The target is the ribonuclease VapC from Hyphomicrobiales: MILLDTHVLIWALEDDRRLAGDARERLRQSAQLAVSAISIWEIAMLVERRRLVLTQDLEAWVAKVLSIPQLLLIPIDPAIAIDSVRLRPPFHPDPADRLIVATARFLRAPLMTADRAILAYADAGHVDVIAAE

The starting design is an 85-residue minibinder: SNRETILKIFHKFFQSLLKSFNINSKISLEEFEEFLEKIGKAEEDGDDDDDDVDEELKDLLGGNGEYQEFFKKILYFMYKWLKDD

This is the structural model for those sequences.
């Protein structure tokens, strides 16, 4: 199982070249993919603020994501929420990044990301990561 | 362009969180917006000891202080989005 960071989900669905070829192949070979509910919320917000332009309208795009057979949408469980506020320092990122990291920890699954703060946090051994670039 | 649409999305998401935490509290869209403003002003002023805002949040969470830090952080995050920061 691989948990996708928000940007990785966008890059994979939009065929963005920022997603490295070996990262894309790992996603294709994985029997199970996971996305946090916070990522869907973030995408909705970016589209409403016109900071993200998708090839489809938001509802159609989300429906396409949720129709992927090997993809699970992971809710924000109370245990995930508690872990997100208790992540060991140094890790300062916003609540969305903390929830995504806590979700990966809860699932015991690697998080595919290009976020430098998350990659640095993984160097301390607190979360397993796959570099997306 | 759609602050009201964003606020409705936040309100629905917040109610979904309460349900996931088995919290049966209800809050109207208008009450939710007012509460976001209270949380956001308290956090911007750096006043962590605003007892009225903290008690109001605890009441909204069904008297349960266990999740208060998490909900305070998520509400402040929503407030910042509405402020277009």

Every structure and outcome here is computed, so each verdict reflects how a predicted interface is rated and none comes from an experiment.

Does pairing F13→Y with Y67→F strengthen the binder's predicted hold on VapC? F13, in the binder's first helix, rests against the target's I38, W41 and I76, while Y67, in its fourth, lies on the target's P78 and I82. No, predicted binding gets much weaker, and the starting design remains the parent. The mutant has no reliable bound pose. One ring gains a hydroxyl and the other loses one, and this pair cannot show which change matters.

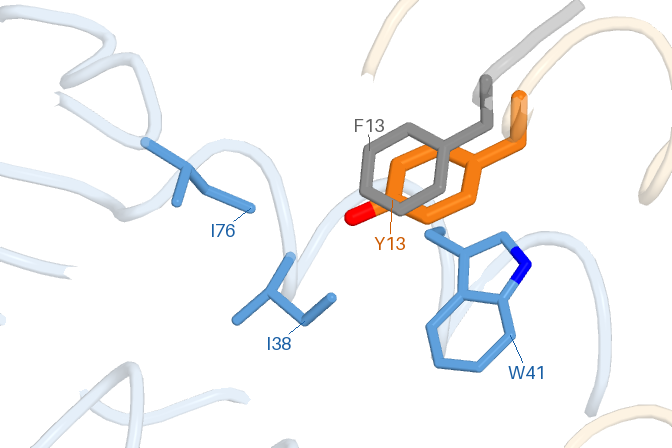
F13→Y beside the target's I38, W41 and I76, with the old side chain gray, the new one orange and target residues blue. Dashes in these pictures mark polar contacts in a single prediction; the text goes by what most predictions agree on, which may be fewer bonds.

Consider F21→L, which replaces a first-helix ring touching the target's P78 and A81. Does it raise, lower or preserve predicted binding? It lowers it sharply and is dropped. The binder can no longer be placed with confidence. Leucine is hydrophobic but smaller, so this parent may depend on the ring's broad contact.

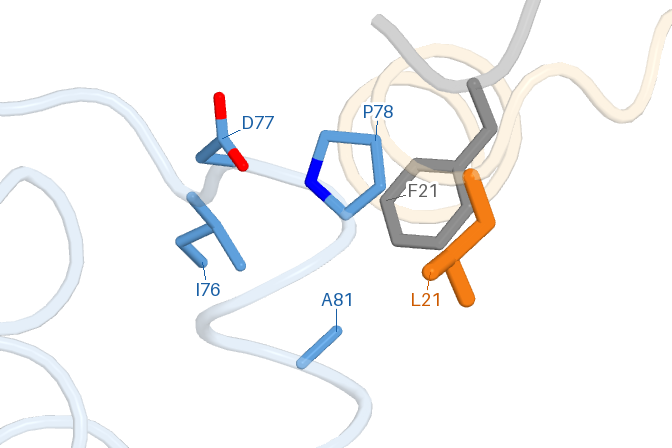
F21→L near the target's I76, D77, P78 and A81.

In the first helix, T5 only grazes the target's E48, and L17 leans on the target's I76. Is predicted binding increased, decreased or unchanged by T5→R with L17→I? It is increased, and this mutant becomes the parent. R5 forms a salt bridge with E48, while I17 keeps the contact with I76. A long, positive side chain reaching an acid is the likelier explanation, though neither mutation is tested alone.

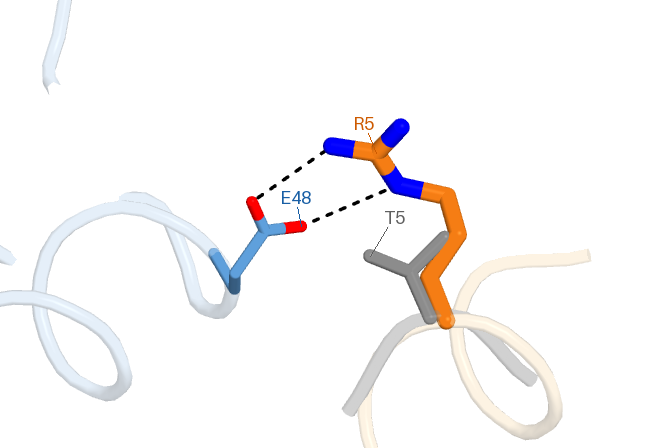
T5→R with the target's E48.

Suppose a binder must be at least as good as the parent. Does F70→M, which replaces a fourth-helix ring set among the target's I76, A81, V85 and L99, clear that bar? No, its predicted binding falls far short, and F70 stays. No convincing complex emerges. Flexible methionine probably fills this hydrophobic patch less well than a rigid, flat ring.

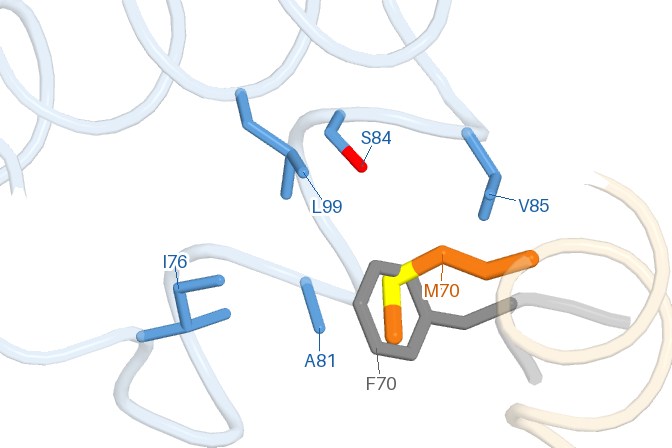
F70→M among the target's I76, A81, S84, V85 and L99.

How does F13→Y rate on its own, given that F13 in this parent contacts the target's A37, I38, W41 and I76? It is most likely very harmful to predicted binding and is rejected. The pose becomes uncertain. A hydroxyl may be costly to bury among these nonpolar side chains, which could also account for the first mutant's result without involving position 67.

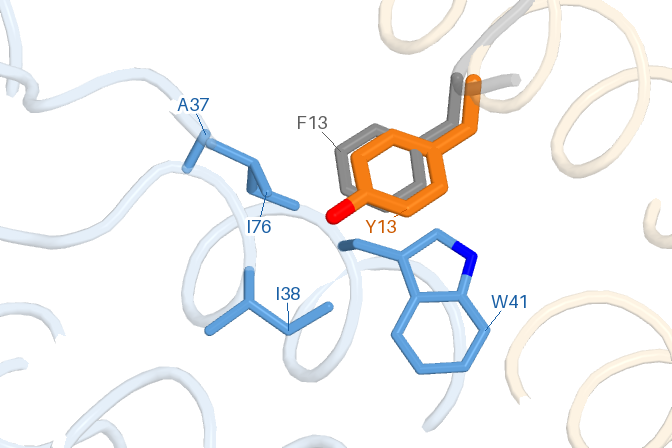
F13→Y against the target's A37, I38, W41 and I76.

The binder's I9, in the first helix, lies against the target's E48. Does I9→A strengthen modelled binding? No, it weakens it greatly, so the parent stands. The mutant yields no trustworthy pose. Even a glutamate offers a nonpolar stretch of side chain to pack against, and alanine is probably too short to cover it.

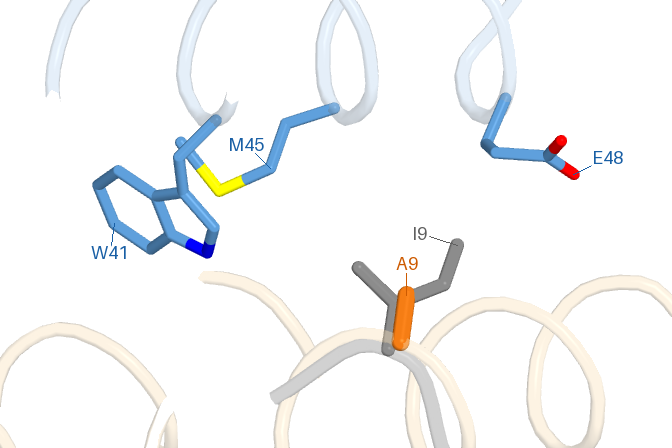
I9→A near the target's W41, M45 and E48.

Take W81→M in the fourth helix, where the tryptophan spans the target's W41, M45, L46 and R49 and makes a backbone hydrogen bond with R49. Does predicted binding rise, fall or hold? It falls, and W81 is retained. M81 keeps W41, M45 and the hydrogen bond but no longer packs against L46 or R49. The binder's I6 and L82 also lose their contacts with R49, and its E69 leaves the target's V85. The large indole seems to help seat the surrounding interface.

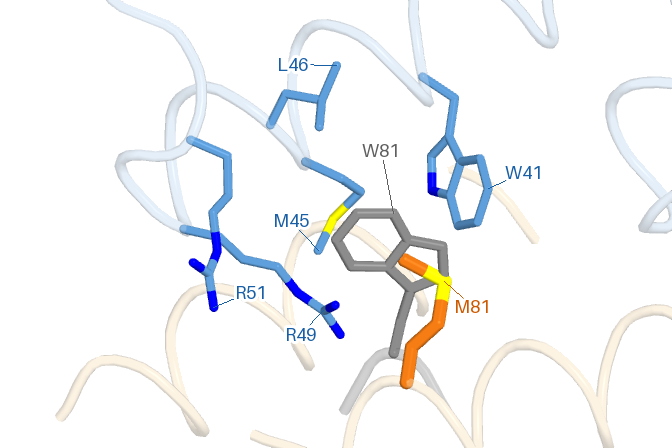
W81→M with the target's W41, M45, L46, R49 and R51.

S20, in the binder's first helix, merely brushes the target's loop at P75 and I76 and the adjoining P78. Does S20→N leave predicted binding increased, decreased or unchanged? It is greatly increased, and the mutant is the new parent. N20 hydrogen-bonds to the backbone of I76. Loops often leave backbone groups free to pair, and asparagine's longer amide side chain plausibly reaches one that serine cannot.

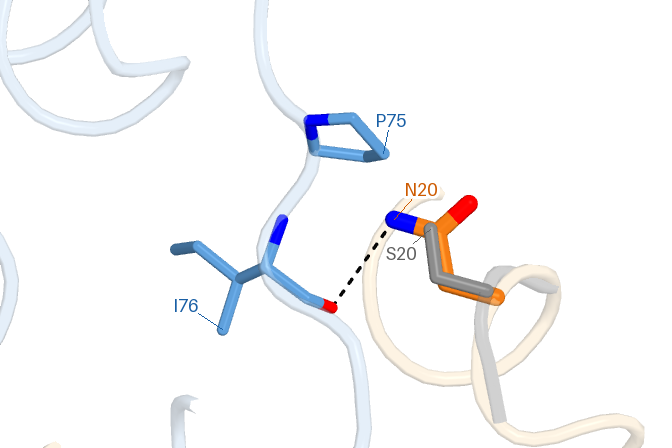
S20→N beside the target's P75 and I76.

Is F77→Y at least as good as the parent, whose fourth-helix F77 nestles against the target's W41, D94, P95 and A96? Yes, it roughly matches it in predicted binding, but without a gain it is not carried forward. Y77 hydrogen-bonds to the target's E42 and keeps P95 and A96, while giving up W41 and D94. The new polar contact may simply offset the lost packing.

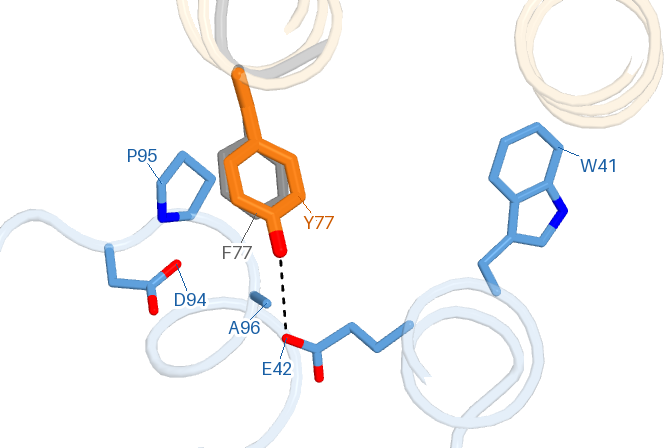
F77→Y among the target's W41, E42, D94, P95 and A96.

How would you rate E69→F together with F77→L? Both sit in the fourth helix, E69 against the target's V85 and F77 against its W41, D94, P95 and A96. The pair is most likely very harmful to predicted binding and is discarded. F69 still touches only V85, L77 keeps just W41 and P95, and the binder's I9 loses contact with the target's M45. Shrinking the ring at 77 is a plausible cause, but F69 may share the blame.

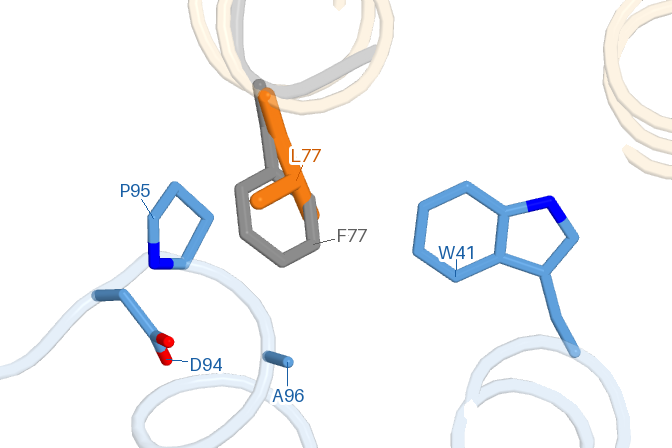
F77→L with the target's W41, D94, P95 and A96.

Does F10→S, which removes a first-helix ring lying on the target's W41 and M45, strengthen predicted binding? Yes, it strengthens it greatly, and this mutant takes over as the parent. S10 still touches W41 and now hydrogen-bonds to it. Tryptophan's ring NH can pair with a serine hydroxyl, and the smaller side chain may also relieve crowding. A hydrophobic contact is not always the best use of a position.

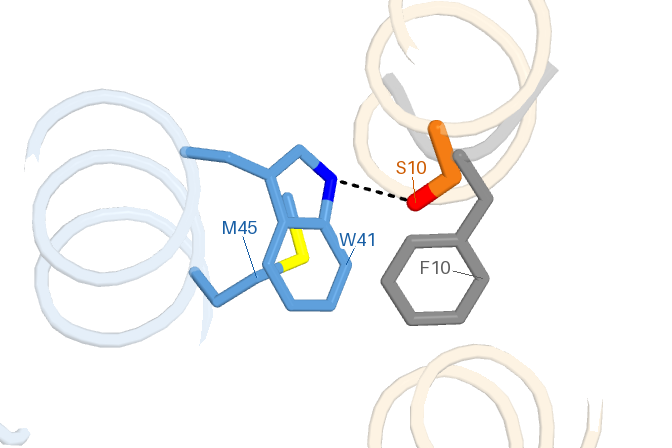
F10→S beside the target's W41 and M45.

Consider I9→A and F13→Y together in this parent, where I9 meets the target's M45 and E48, and F13 its A37, I38, W41 and I76. Do they raise, lower or preserve predicted binding? They lower it and are not kept, though this time the complex holds a defined pose. A9 only skims the target's W41 and M45. Y13 keeps the ring's contacts and adds a hydrogen bond to the backbone of I38, but the binder's S10 loses both its bond and its packing with W41. The hydroxyl can thus find a partner, yet that apparently does not repay the losses nearby.

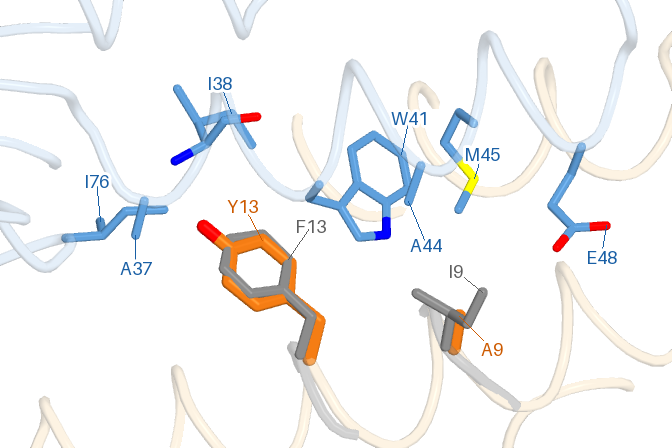
F13→Y and I9→A with the target's A37, I38, W41, A44, M45, E48 and I76.

In the current parent, the binder's N20 only lightly touches the target's P75, I76 and P78, while F21 rests on its D77, P78 and A81. Is predicted binding increased, decreased or unchanged by N20→D with F21→K? It is greatly decreased, and the parent stays. No dependable pose remains. Aspartate lacks asparagine's hydrogen-bond donor and brings a negative charge near D77, while lysine puts a charge on a largely nonpolar patch. Either could be responsible.

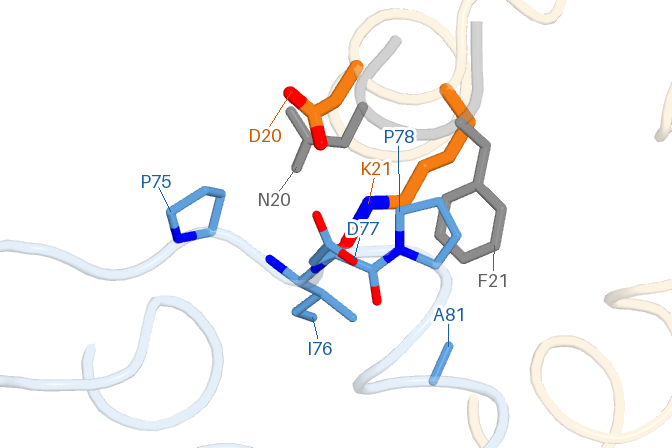
F21→K and N20→D near the target's P75, I76, D77, P78 and A81.

The binder's D84, in a loop after the fourth helix, forms a salt bridge with the target's R51, touches its R49 and makes a backbone hydrogen bond there. Does D84→E measure up to the parent? Yes, its predicted binding is about equal, so D84 stays. E84 preserves all these interactions, suggesting that either acid can reach the arginine. The binder's I9 picks up the target's A44, and N20 regains its bond to the target's I76, with no clear benefit.

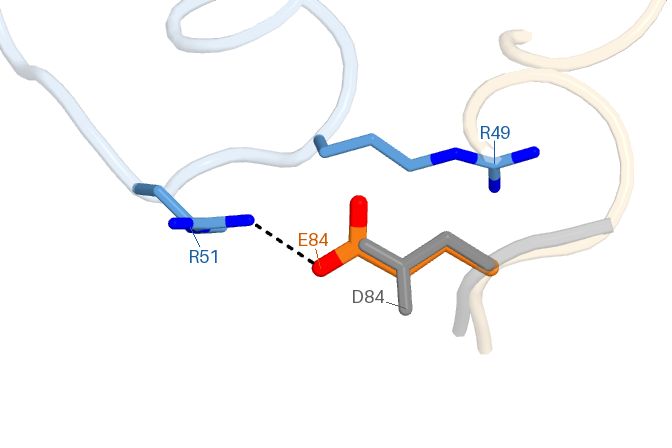
D84→E with the target's R49 and R51.

What rating does E69→Q earn, at the fourth-helix position that leans on the target's V85? It is most likely neutral for predicted binding and is not adopted. Q69 touches V85 just as glutamate does. The two side chains are nearly the same shape, so the charge appears to matter little here.

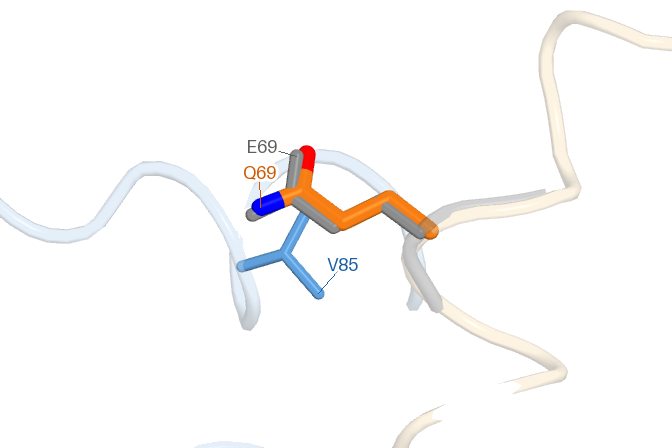
E69→Q beside the target's V85.

Does N2→W with M78→I strengthen modelled binding? N2, at the start of the first helix, hydrogen-bonds to the backbone of the target's E48, and M78, in the fourth, touches the target's W41. No, it stays about the same, as does the parent. W2 trades the hydrogen bond for packing against the target's R49, and I78 still meets W41. The backbone bond from the binder's L82 to R49 gives way to one from K83. The binder's N20 bonds to the target's I76 again, while its K73 leaves the target's V85. These exchanges seem to cancel.

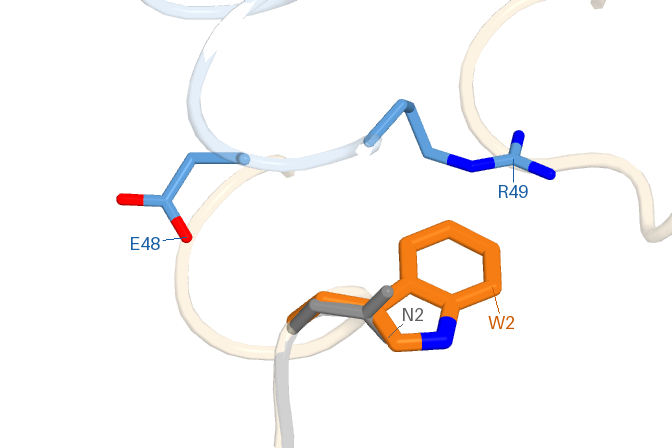
N2→W near the target's E48 and R49.

Consider F21→L in the present parent, where the ring covers the target's D77, P78 and A81. Does it raise, lower or preserve predicted binding? It preserves it, and F21 is left in place. L21 reaches the same target residues, and the binder's I9 gains contact with the target's A44. This mutation is severely damaging in the starting design, so the changes adopted since may have made the interface less reliant on the ring.

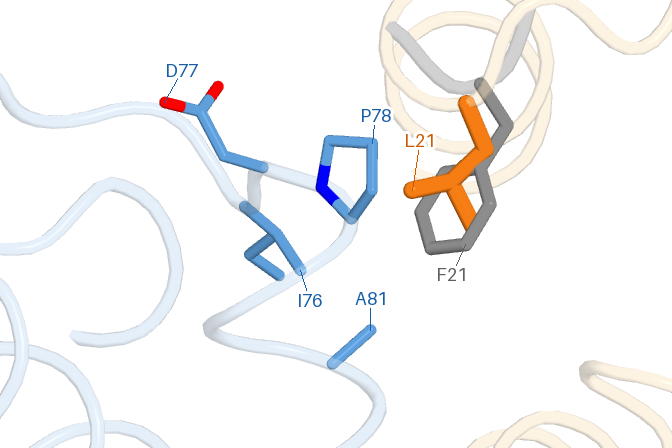
F21→L with the target's I76, D77, P78 and A81.

L82, late in the binder's fourth helix, makes a backbone hydrogen bond with the target's R49. Would you class predicted binding after L82→V as increased, decreased or unchanged? It is essentially unchanged, and the parent is retained. V82 makes the same bond, which presumably depends little on the side chain.

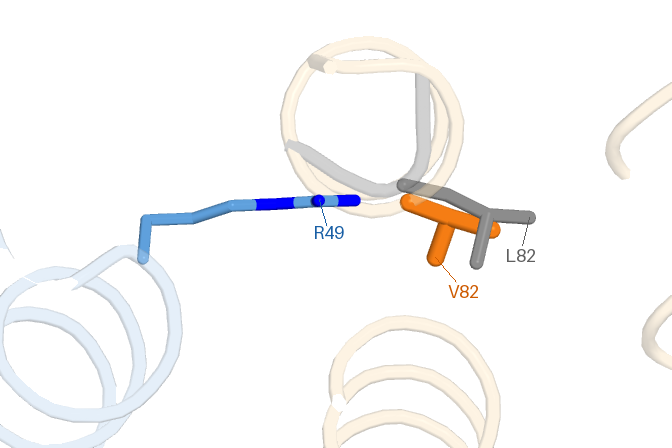
L82→V beside the target's R49.

Does E66→Q with F70→Y do at least as well as the parent? In the fourth helix, E66 scarcely reaches the target's I82, and F70 sits among its I76, A81, V85 and L99. Yes, the mutant matches the parent in predicted binding, though it does not replace it. Q66 has no lasting contact with the target. Y70 keeps A81, V85 and L99 but loses I76, which the binder's F21 now touches, and the binder's I9 adds the target's A44. Set beside F70→M, this suggests that an aromatic ring matters at 70, although the parents differ.

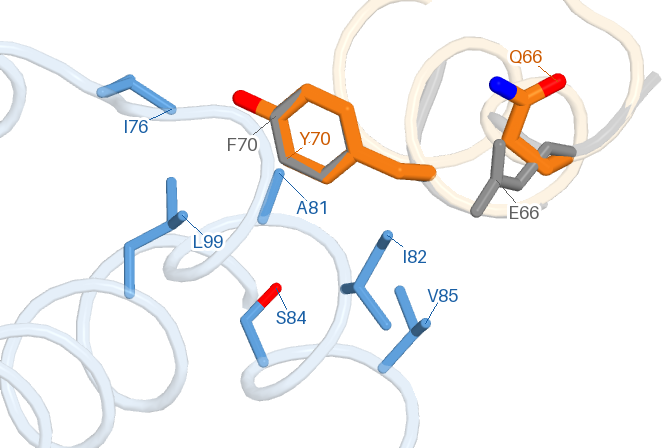
F70→Y and E66→Q with the target's I76, A81, I82, S84, V85 and L99.

The best design carries T5→R, F10→S, L17→I and S20→N, and has a confidently modelled interface with far better predicted binding than the start: SNRERILKISHKFFQSILKNFNINSKISLEEFEEFLEKIGKAEEDGDDDDDDVDEELKDLLGGNGEYQEFFKKILYFMYKWLKDD

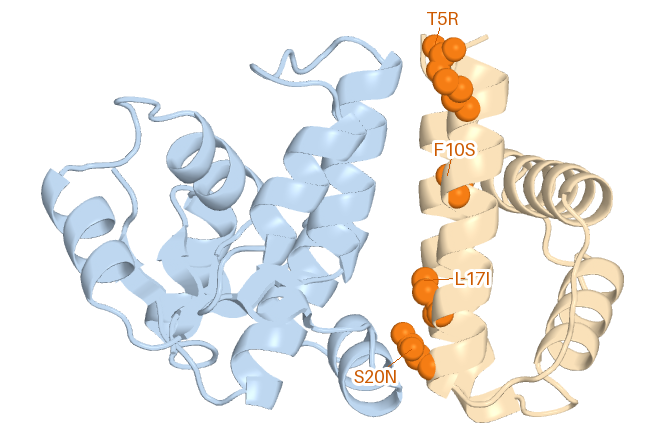
The whole final complex, with the target pale blue, the binder pale orange and the side chains that differ from the start as orange spheres.

Against VapC, the predictions favor a hydrophobic face built from the binder's first and fourth helices. They favor phenylalanine at 13 against the target's A37, I38, W41 and I76, an aromatic ring at 70 over its A81, V85 and L99, and another at 77 by its P95 and A96. Tryptophan suits binder position 81, spanning the target's W41, M45, L46 and R49. Isoleucine suits 9, beside the target's M45 and E48, and position 21 takes phenylalanine or, in the improved design, leucine.

Well-placed polar groups accompany the predicted gains: a small serine at binder position 10 for the target's W41, asparagine at 20 near the backbone of its I76, and probably arginine at 5 for its E48. The bond from N20 comes and goes between models and is absent from the final one, so it may not fully explain that gain. Either acid at binder position 84 pairs with the target's R51, and conservative changes at 69 and 82 make little difference.

The predictions argue against alanine at binder position 9, tyrosine at 13, and methionine in place of the rings at 70 or 81. They also caution against charges at 20 and 21, and against leucine at 77 with phenylalanine at 69, though each of those pairs is tested only as a whole.